# Mutating a nanobody against a bacterial DUF721 protein

The target is a bacterial DUF721 domain-containing protein: MQKISGILSKLLKQYGLEGKMLEYTMADKWEAIVGNTIATHTCPAGIRYKKLYILVDSPVWVQEMSFYKDELIEKVNNYFGKKIINDVYLKTGNILNGK

The starting nanobody, numbered sequentially along its chain: EVQLVESGGGLVQPGRSLTLSCAASGFTVSKNFMGWYRQAPGKQRELVALIIDDYTNYADSVKGRFTISRDNAKNSIYLQMNSLRPEDTALYYCAKGDVNGPPRSSEAYAYWGQGTQVTVSS

Structure prediction before any mutation:
């Protein structure tokens, strides 16, 4: 019976759990991924449609990090061993809440 | 106490190379953003190169000729200067970031070395 429904439910649950693990791992390992100085001024704020949202503690650091978007994308994808993002979106925000 | 000591400057002919060194004490260079600035007589101090973690950036006038690097074991940064031109003549400073500000602005740097003179002339 309902093997199609059961299979679909497992896939949706697996994808949902994998997404949560990805976001937790990124937050937990943020410094190892992007480096100490960048991590001090930033925190990851999630992924949507392969865009990584990054909170940055000041507008001047938003401007500086825009020079390094390609390198940031590379570091994230290399850490996870696959292309999980293709762009980054930088926004000023309170990074203490991202811990 | 934070200290930055530049060395490696000198008089060289156009087209030659020099390597500048900046030995740091009182902090860990790999945990800070660092920059090389230069100031020619009568001019304002200008950014030459900066390093933040593994990310580097350069003034347009030196791209492809200068390379900034870091040696964590020696707690030092370096500036490899190739294809030197007379307009590269300046007092070169090493600087440590310690303020909220863009790393490309001199106001973002709290500590500066004494500088090392580079003179490019025939």
């Amino acid at each position: 019976m309902q093997k199609i429904s059961g299979i679909l439910s497992k896939l949706l649950k697996q994808y949902g759990l994998e997404g949560k693990m990805l976001e937790y791992t990124m937050a937990d390992k943020w410094e190892a991924i992007v480096g100490n100085t960048i991590a001090t001024h930033t925190c990851p704020a999630g992924i949507r449609y392969k865009k990584l949202y990054i909170l940055v503690d000041s507008p001047v650091w938003v401007q500086e990090m825009s020079f390094y978007k390609d390198e940031l994308i590379e570091k994230v994808n290399n850490y996870f061993g696959k292309k999980i993002i293709n762009d980054v979106y930088l926004k000023t925000g309170n990074i203490l809440n991202g811990k | 106490e934070v200290q930055l000591v530049e060395s490696g400057g000198g008089l060289v002919q156009p087209g030659r190379s020099l390597t500048l060194s900046c030995a740091a004490s009182g902090f860990t260079v790999s945990k800070n953003f660092m920059g090389w600035y230069r100031q020619a007589p009568g001019k304002q101090r200008e950014l030459v190169a900066l390093i933040i973690d593994d990310y580097t950036n350069y003034a347009d006038s030196v791209k492809g000729r200068f390379t900034i690097s870091r040696d964590n074991a020696k707690n030092s940064i370096y500036l490899q200067m190739n294809s030197l031109r007379p307009e590269d003549t300046a007092l070169y400073y090493c600087a440590k970031g310690d303020v909220n500000g863009p790393p490309r602005s001199s106001e973002a740097y709290a500590y500066w070395g004494q500088g090392t003179q580079v003179t490019v002339s025939s």

None of these binders has been made or assayed, so every structure and binding effect is a prediction.

## CDR1 and CDR3 around target W61

The first mutant changes S to L at position 30 and F to W at position 33. In the parent, S30 grazes target T37 and F33 rests against target W61. Predicted affinity is lower. The mutant cannot be placed reliably on the target, and although both side chains grow, neither can be blamed individually.

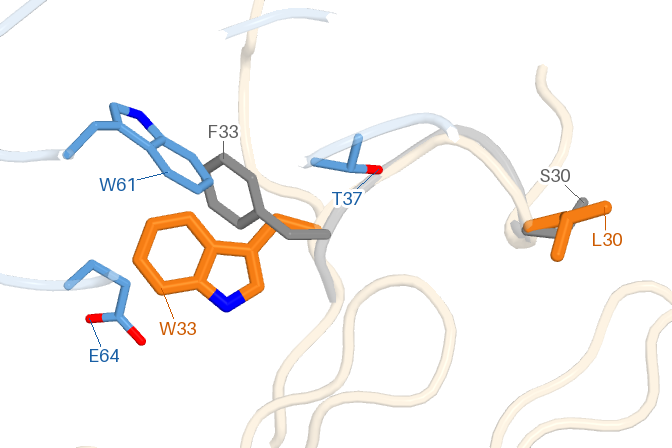
S to L at 30 and F to W at 33, overlaid on the parent's pose near target T37, W61 and E64, with old side chains gray, new ones orange and target residues blue. Only one of the repeated predictions is pictured each time, with dashes for its possible hydrogen bonds; some don't hold up in repeat predictions, and the text doesn't count them.

In CDR3, P to G at position 103 comes with R to G at position 104. P103 lies against target W61 and E64, and R104 against target E64 and F67. This is a poorer predicted binder, with an uncertain pose. Two glycines remove contact surface and probably loosen the loop.

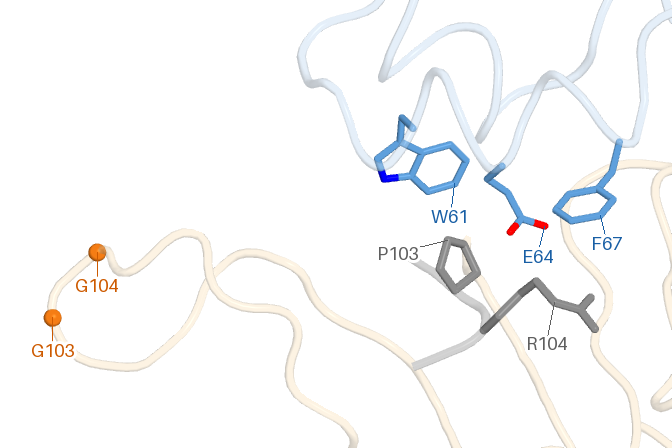
Glycines at 103 and 104, overlaid on the parent's pose beside target W61, E64 and F67.

F to P at position 33 replaces the ring that meets target W61. Predicted affinity is lower than this parent's, and there is no dependable pose to show why.

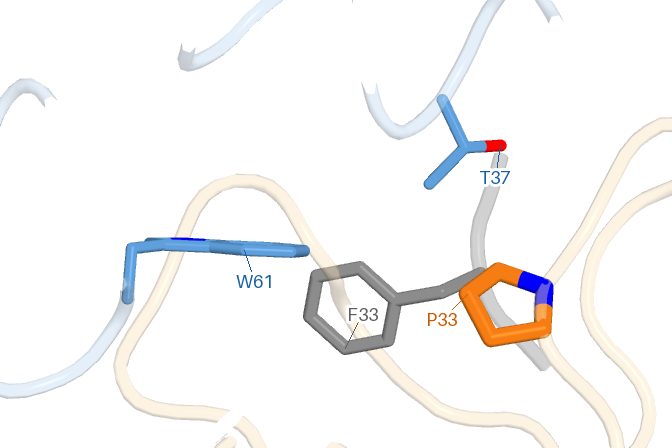
F to P at 33, near target T37 and W61.

P to N at position 103 puts an amide where proline contacts target W61 and E64. The result is a poorer predicted binder. Its contacts are unresolved, but a flexible polar residue is plausibly a worse partner for tryptophan than a rigid, nonpolar ring.

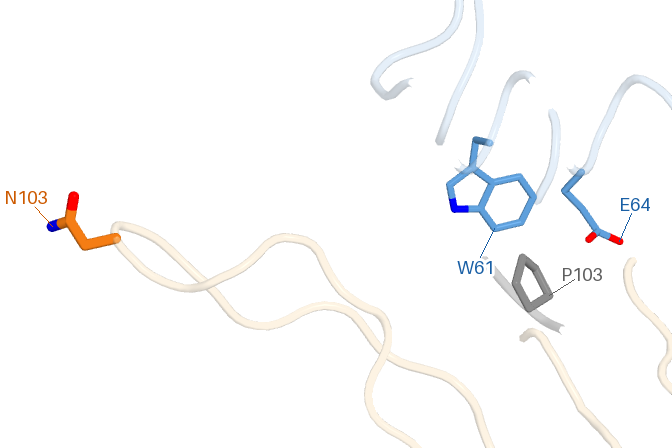
P to N at 103, overlaid on the parent's pose by target W61 and E64.

## CDR2 and CDR3 along the target's E64 to K75 helix

The next mutant pairs K to S at position 31 with Y to W at position 55. K31 skims target N36 and T37. Y55 sits among target I38, Y68, E71, L72 and K75 and hydrogen-bonds to the backbone of target V34. Predicted affinity is lower, and no clear pose emerges. The indole may be too bulky for that pocket, though losing the lysine could also matter.

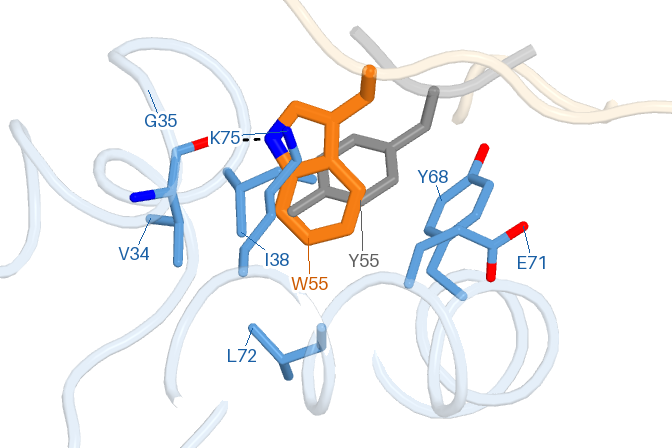
Y to W at 55, among target V34, I38, Y68, E71, L72 and K75.

N to L at position 57 and R to G at position 104 alter one residue touching target Y68 and another touching target E64 and F67. Together they give a poorer predicted binder. With its placement uncertain, the lost amide and the added loop flexibility are both possible causes.

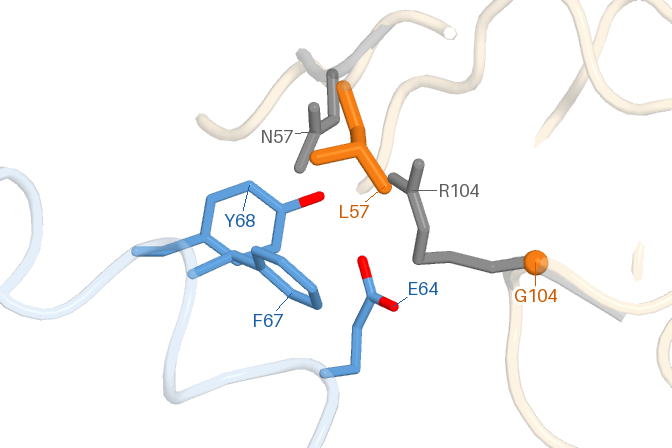
N to L at 57 and R to G at 104, overlaid on the parent's pose near target E64, F67 and Y68.

L to V at position 50 shortens a side chain that only just reaches target E64 and Y68. Predicted affinity is lower. Such marginal contacts do not explain the loss, and the mutant offers no trustworthy geometry.

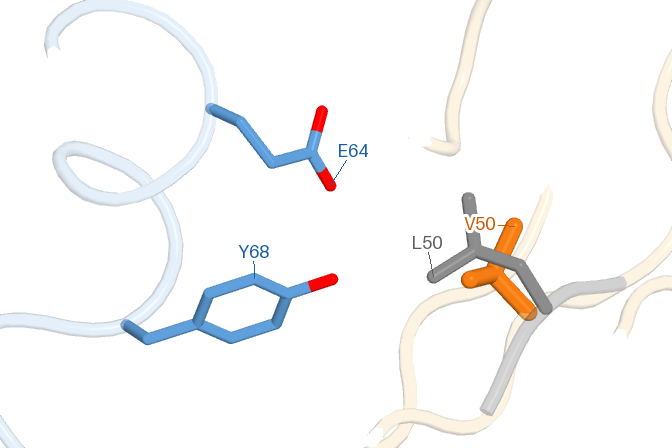
L to V at 50, near target E64 and Y68.

T to S at position 56 accompanies P to A at position 103. T56 brushes target Y68, while P103 meets target W61 and E64. The pair makes a poorer predicted binder, without a settled pose. Loss of the proline ring is the likelier cause, given its fuller contact, but the effects are not separated.

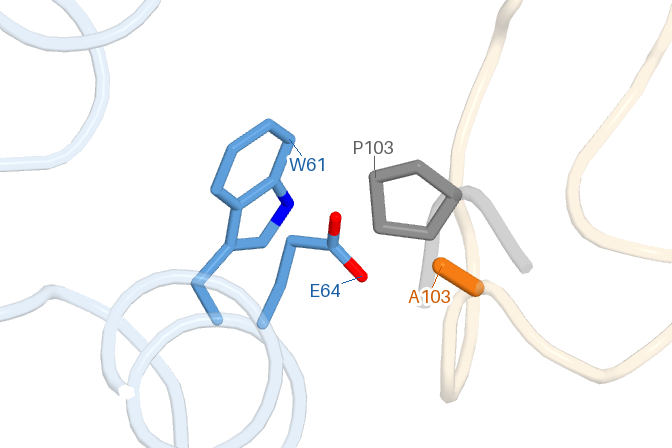
P to A at 103, overlaid on the parent's pose by target W61 and E64.

Another mutant combines N to L at position 57, beside target Y68, with P to G at position 103, beside target W61 and E64. Its predicted affinity is lower. The new contacts cannot be read reliably, and either change could disturb the fit along this helix.

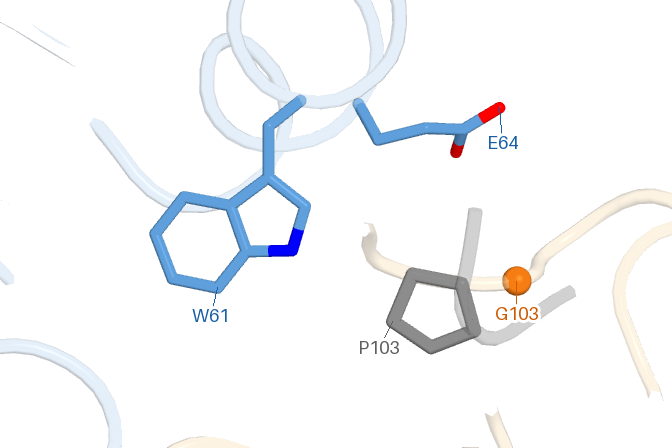
P to G at 103, with target W61 and E64.

N to M at position 57 changes only the residue lying against target Y68. It yields a poorer predicted binder whose position is ill defined. A hydrophobic chain might seem suited to an aromatic neighbour, but this site appears to prefer the short, polar amide.

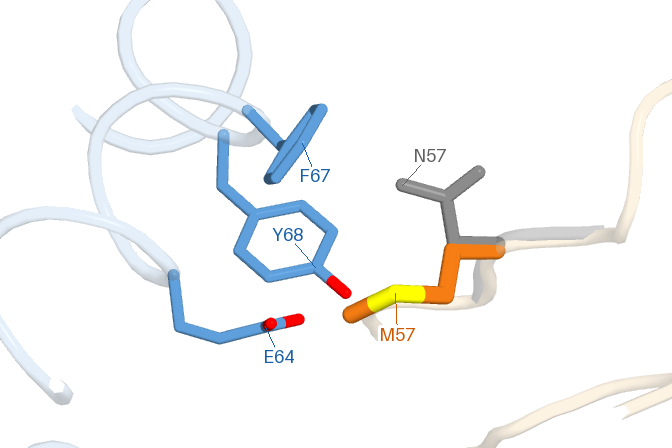
N to M at 57, overlaid on the parent's pose near target E64, F67 and Y68.

## The pocket between target I38 and L72

Y to F at position 55 is combined with N to L at position 57. Y55 occupies the pocket and bonds to the target V34 backbone, and N57 leans on target Y68. Predicted affinity is lower. Both mutations remove polar groups, but there is no reliable complex to show which loss matters.

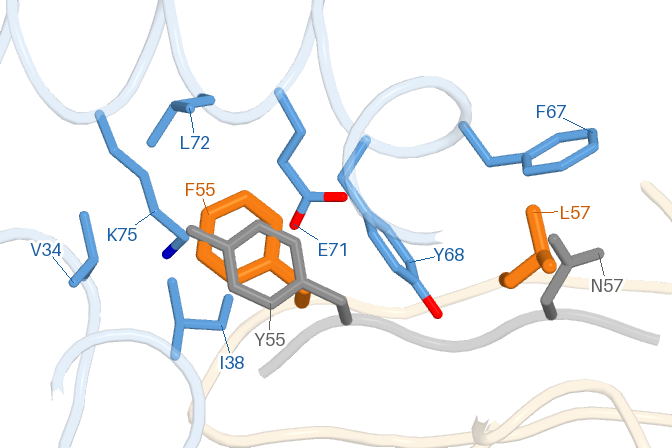
Y to F at 55 and N to L at 57, with target V34, I38, F67, Y68 and L72.

Y to F at position 55, on its own, removes just the hydroxyl from the residue bonded to target V34. Predicted affinity is far higher, and this mutant becomes the parent. F55 loses the hydrogen bond but keeps target I38, Y68, E71, L72 and K75 around it, and binder V99 gains contact with target T40. The pocket is probably nonpolar enough that the bond does not repay the cost of burying a hydroxyl. The comparison also isolates leucine at 57 as the liability in the preceding mutant.

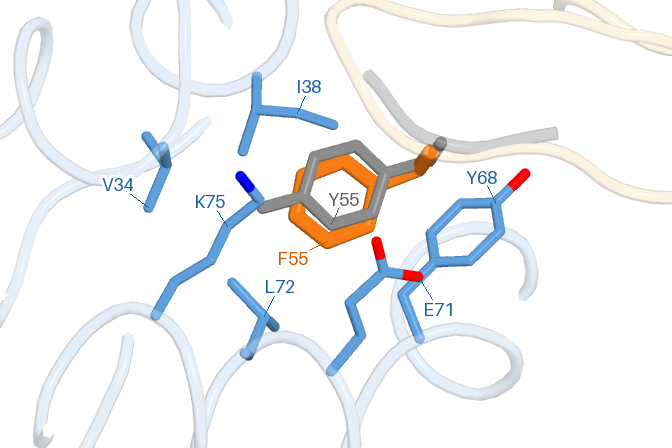
Y to F at 55, among target V34, I38, Y68, E71, L72 and K75.

On this parent, F to N at position 55 is paired with N to M at position 57. F55 fills the pocket, and N57 now touches both target F67 and Y68. The mutant is a far poorer predicted binder and has no convincing pose. Asparagine would likely leave the pocket underfilled, and methionine at 57 was already unfavorable in the starting design.

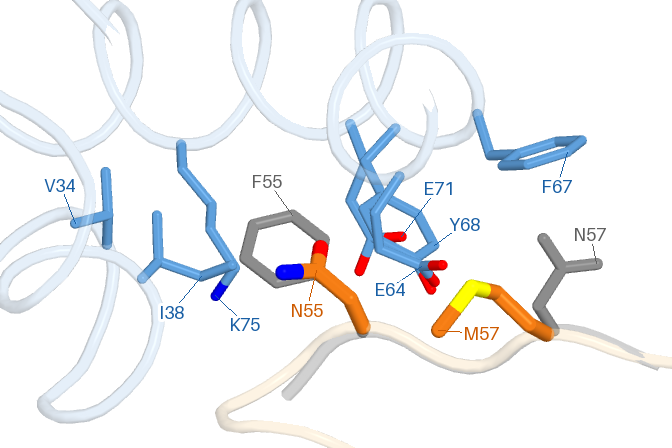
F to N at 55 and N to M at 57, overlaid on the parent's pose near target I38, F67, Y68 and K75.

F to I at position 55 comes with R to T at position 104. These replace the pocket ring and an arginine that, in this parent, forms a salt bridge with target E64 and contacts target F67. Predicted affinity is much lower, and the new contacts are uncertain. Branched isoleucine may be a poor substitute for a flat ring, although the threonine could contribute.

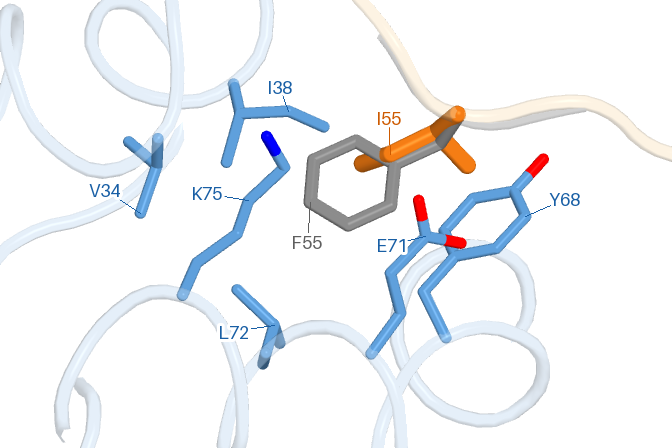
F to I at 55, overlaid on the parent's pose among target I38, Y68, E71, L72 and K75.

Next are F to Y at position 55, in the pocket, and T to P at position 56, in light contact with target Y68. This is a poorer predicted binder. Y55 keeps the pocket contacts, touches target V34 and regains the bond to its backbone. P56 still only brushes target Y68, and binder V99 loses target T40. This fits the idea that the hydroxyl is costly, with the proline's share unknown.

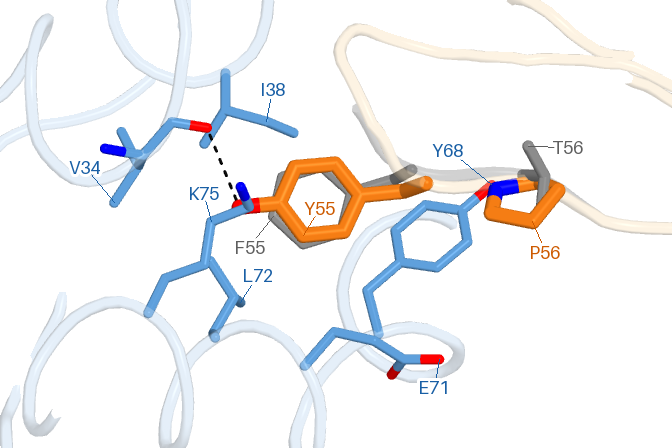
F to Y at 55 and T to P at 56, with target V34, I38, Y68 and L72.

## Target T37, W61 and their neighbours

F to V at position 33 is joined by D to E at position 53. F33 contacts target W61. D53 lies against target G35 and T37, hydrogen-bonding to the T37 side chain and the backbone of target N36, T37 and I38. Predicted affinity is far lower.

V33 now touches target T37, while E53 retains only the target G35 contact and N36 backbone bond. Binder I52 trades target I38, W61 and E64 for Y68, binder N57 bonds to the target F67 backbone, and binder P102 reaches target E64. Aspartate appears to cap the start of a target helix, and the longer glutamate may spoil that fit and shift CDR2, though valine may share the blame.

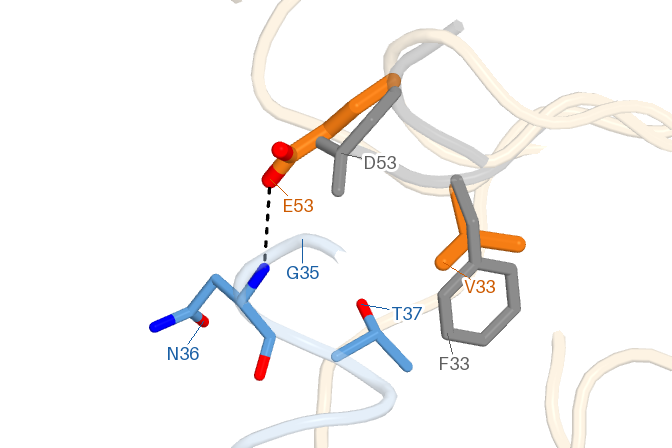
F to V at 33 and D to E at 53 near target G35, N36 and T37, with the parent overlaid on the mutant's pose.

F to P at position 33 is combined with R to P at position 104. F33 meets target W61, and R104 pairs with target E64 and touches target F67. The mutant is a better predicted binder, and both mutations are kept. P33 settles against target T37, P104 makes no persistent target contact, and binder P103 adds target V60.

Adjacent prolines may stiffen CDR3 in a useful shape, offsetting the lost salt bridge. Proline at 33 was unfavorable alone in the starting design, so its effect may depend on position 55 or 104, and neither proline can take sole credit.

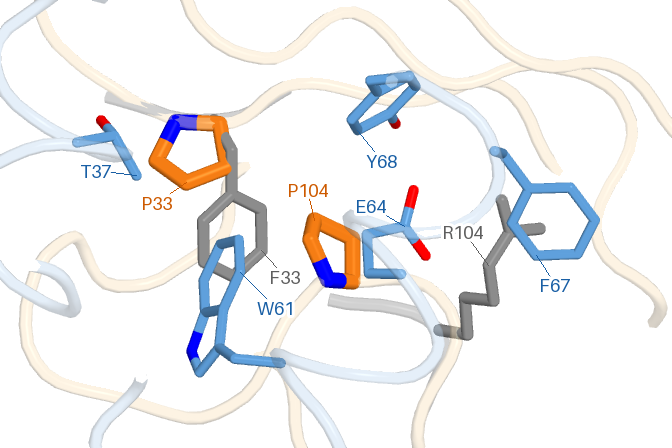
F to P at 33 and R to P at 104, with target T37, W61, E64, F67 and Y68.

## The whole interface

The best design overall carries P33, F55 and P104: EVQLVESGGGLVQPGRSLTLSCAASGFTVSKNPMGWYRQAPGKQRELVALIIDDFTNYADSVKGRFTISRDNAKNSIYLQMNSLRPEDTALYYCAKGDVNGPPPSSEAYAYWGQGTQVTVSS

Its predicted affinity is far higher than the starting nanobody's, and its interface is modelled with moderate confidence.

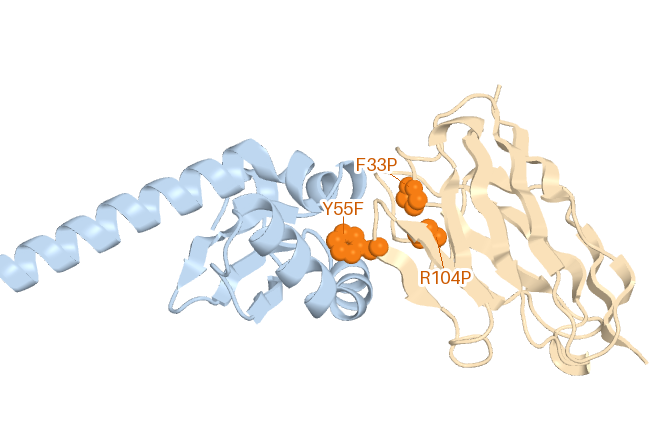
The final complex, with the target pale blue, the binder pale orange and side chains that differ from the start as orange spheres.

The predictions favor a binder anchored through CDR2. Position 55 is best served by phenylalanine, a plain aromatic ring between target I38, Y68 and L72. Position 53 appears to need a short carboxylate for the backbone of target N36 to I38, and position 57 prefers asparagine to leucine or methionine beside target F67 and Y68. Binder I52 spans target T37, I38, W61 and E64, and binder D54 forms a salt bridge with target K75, though neither position was varied.

In CDR3, the predictions favor proline at 103 against target V60, W61 and E64. Around it, the backbones of binder V99 and G101 hydrogen-bond to target H41, and binder S105 bonds to target E64. Positions 33 and 104 accept proline together when F55 is present. The changes to avoid are a hydroxyl at 55, hydrophobic replacements at 57 and loss of P103. On the weaker evidence of paired mutations, the predictions also disfavor larger or nonaromatic residues at 55, a longer acid at 53 and glycine at 104.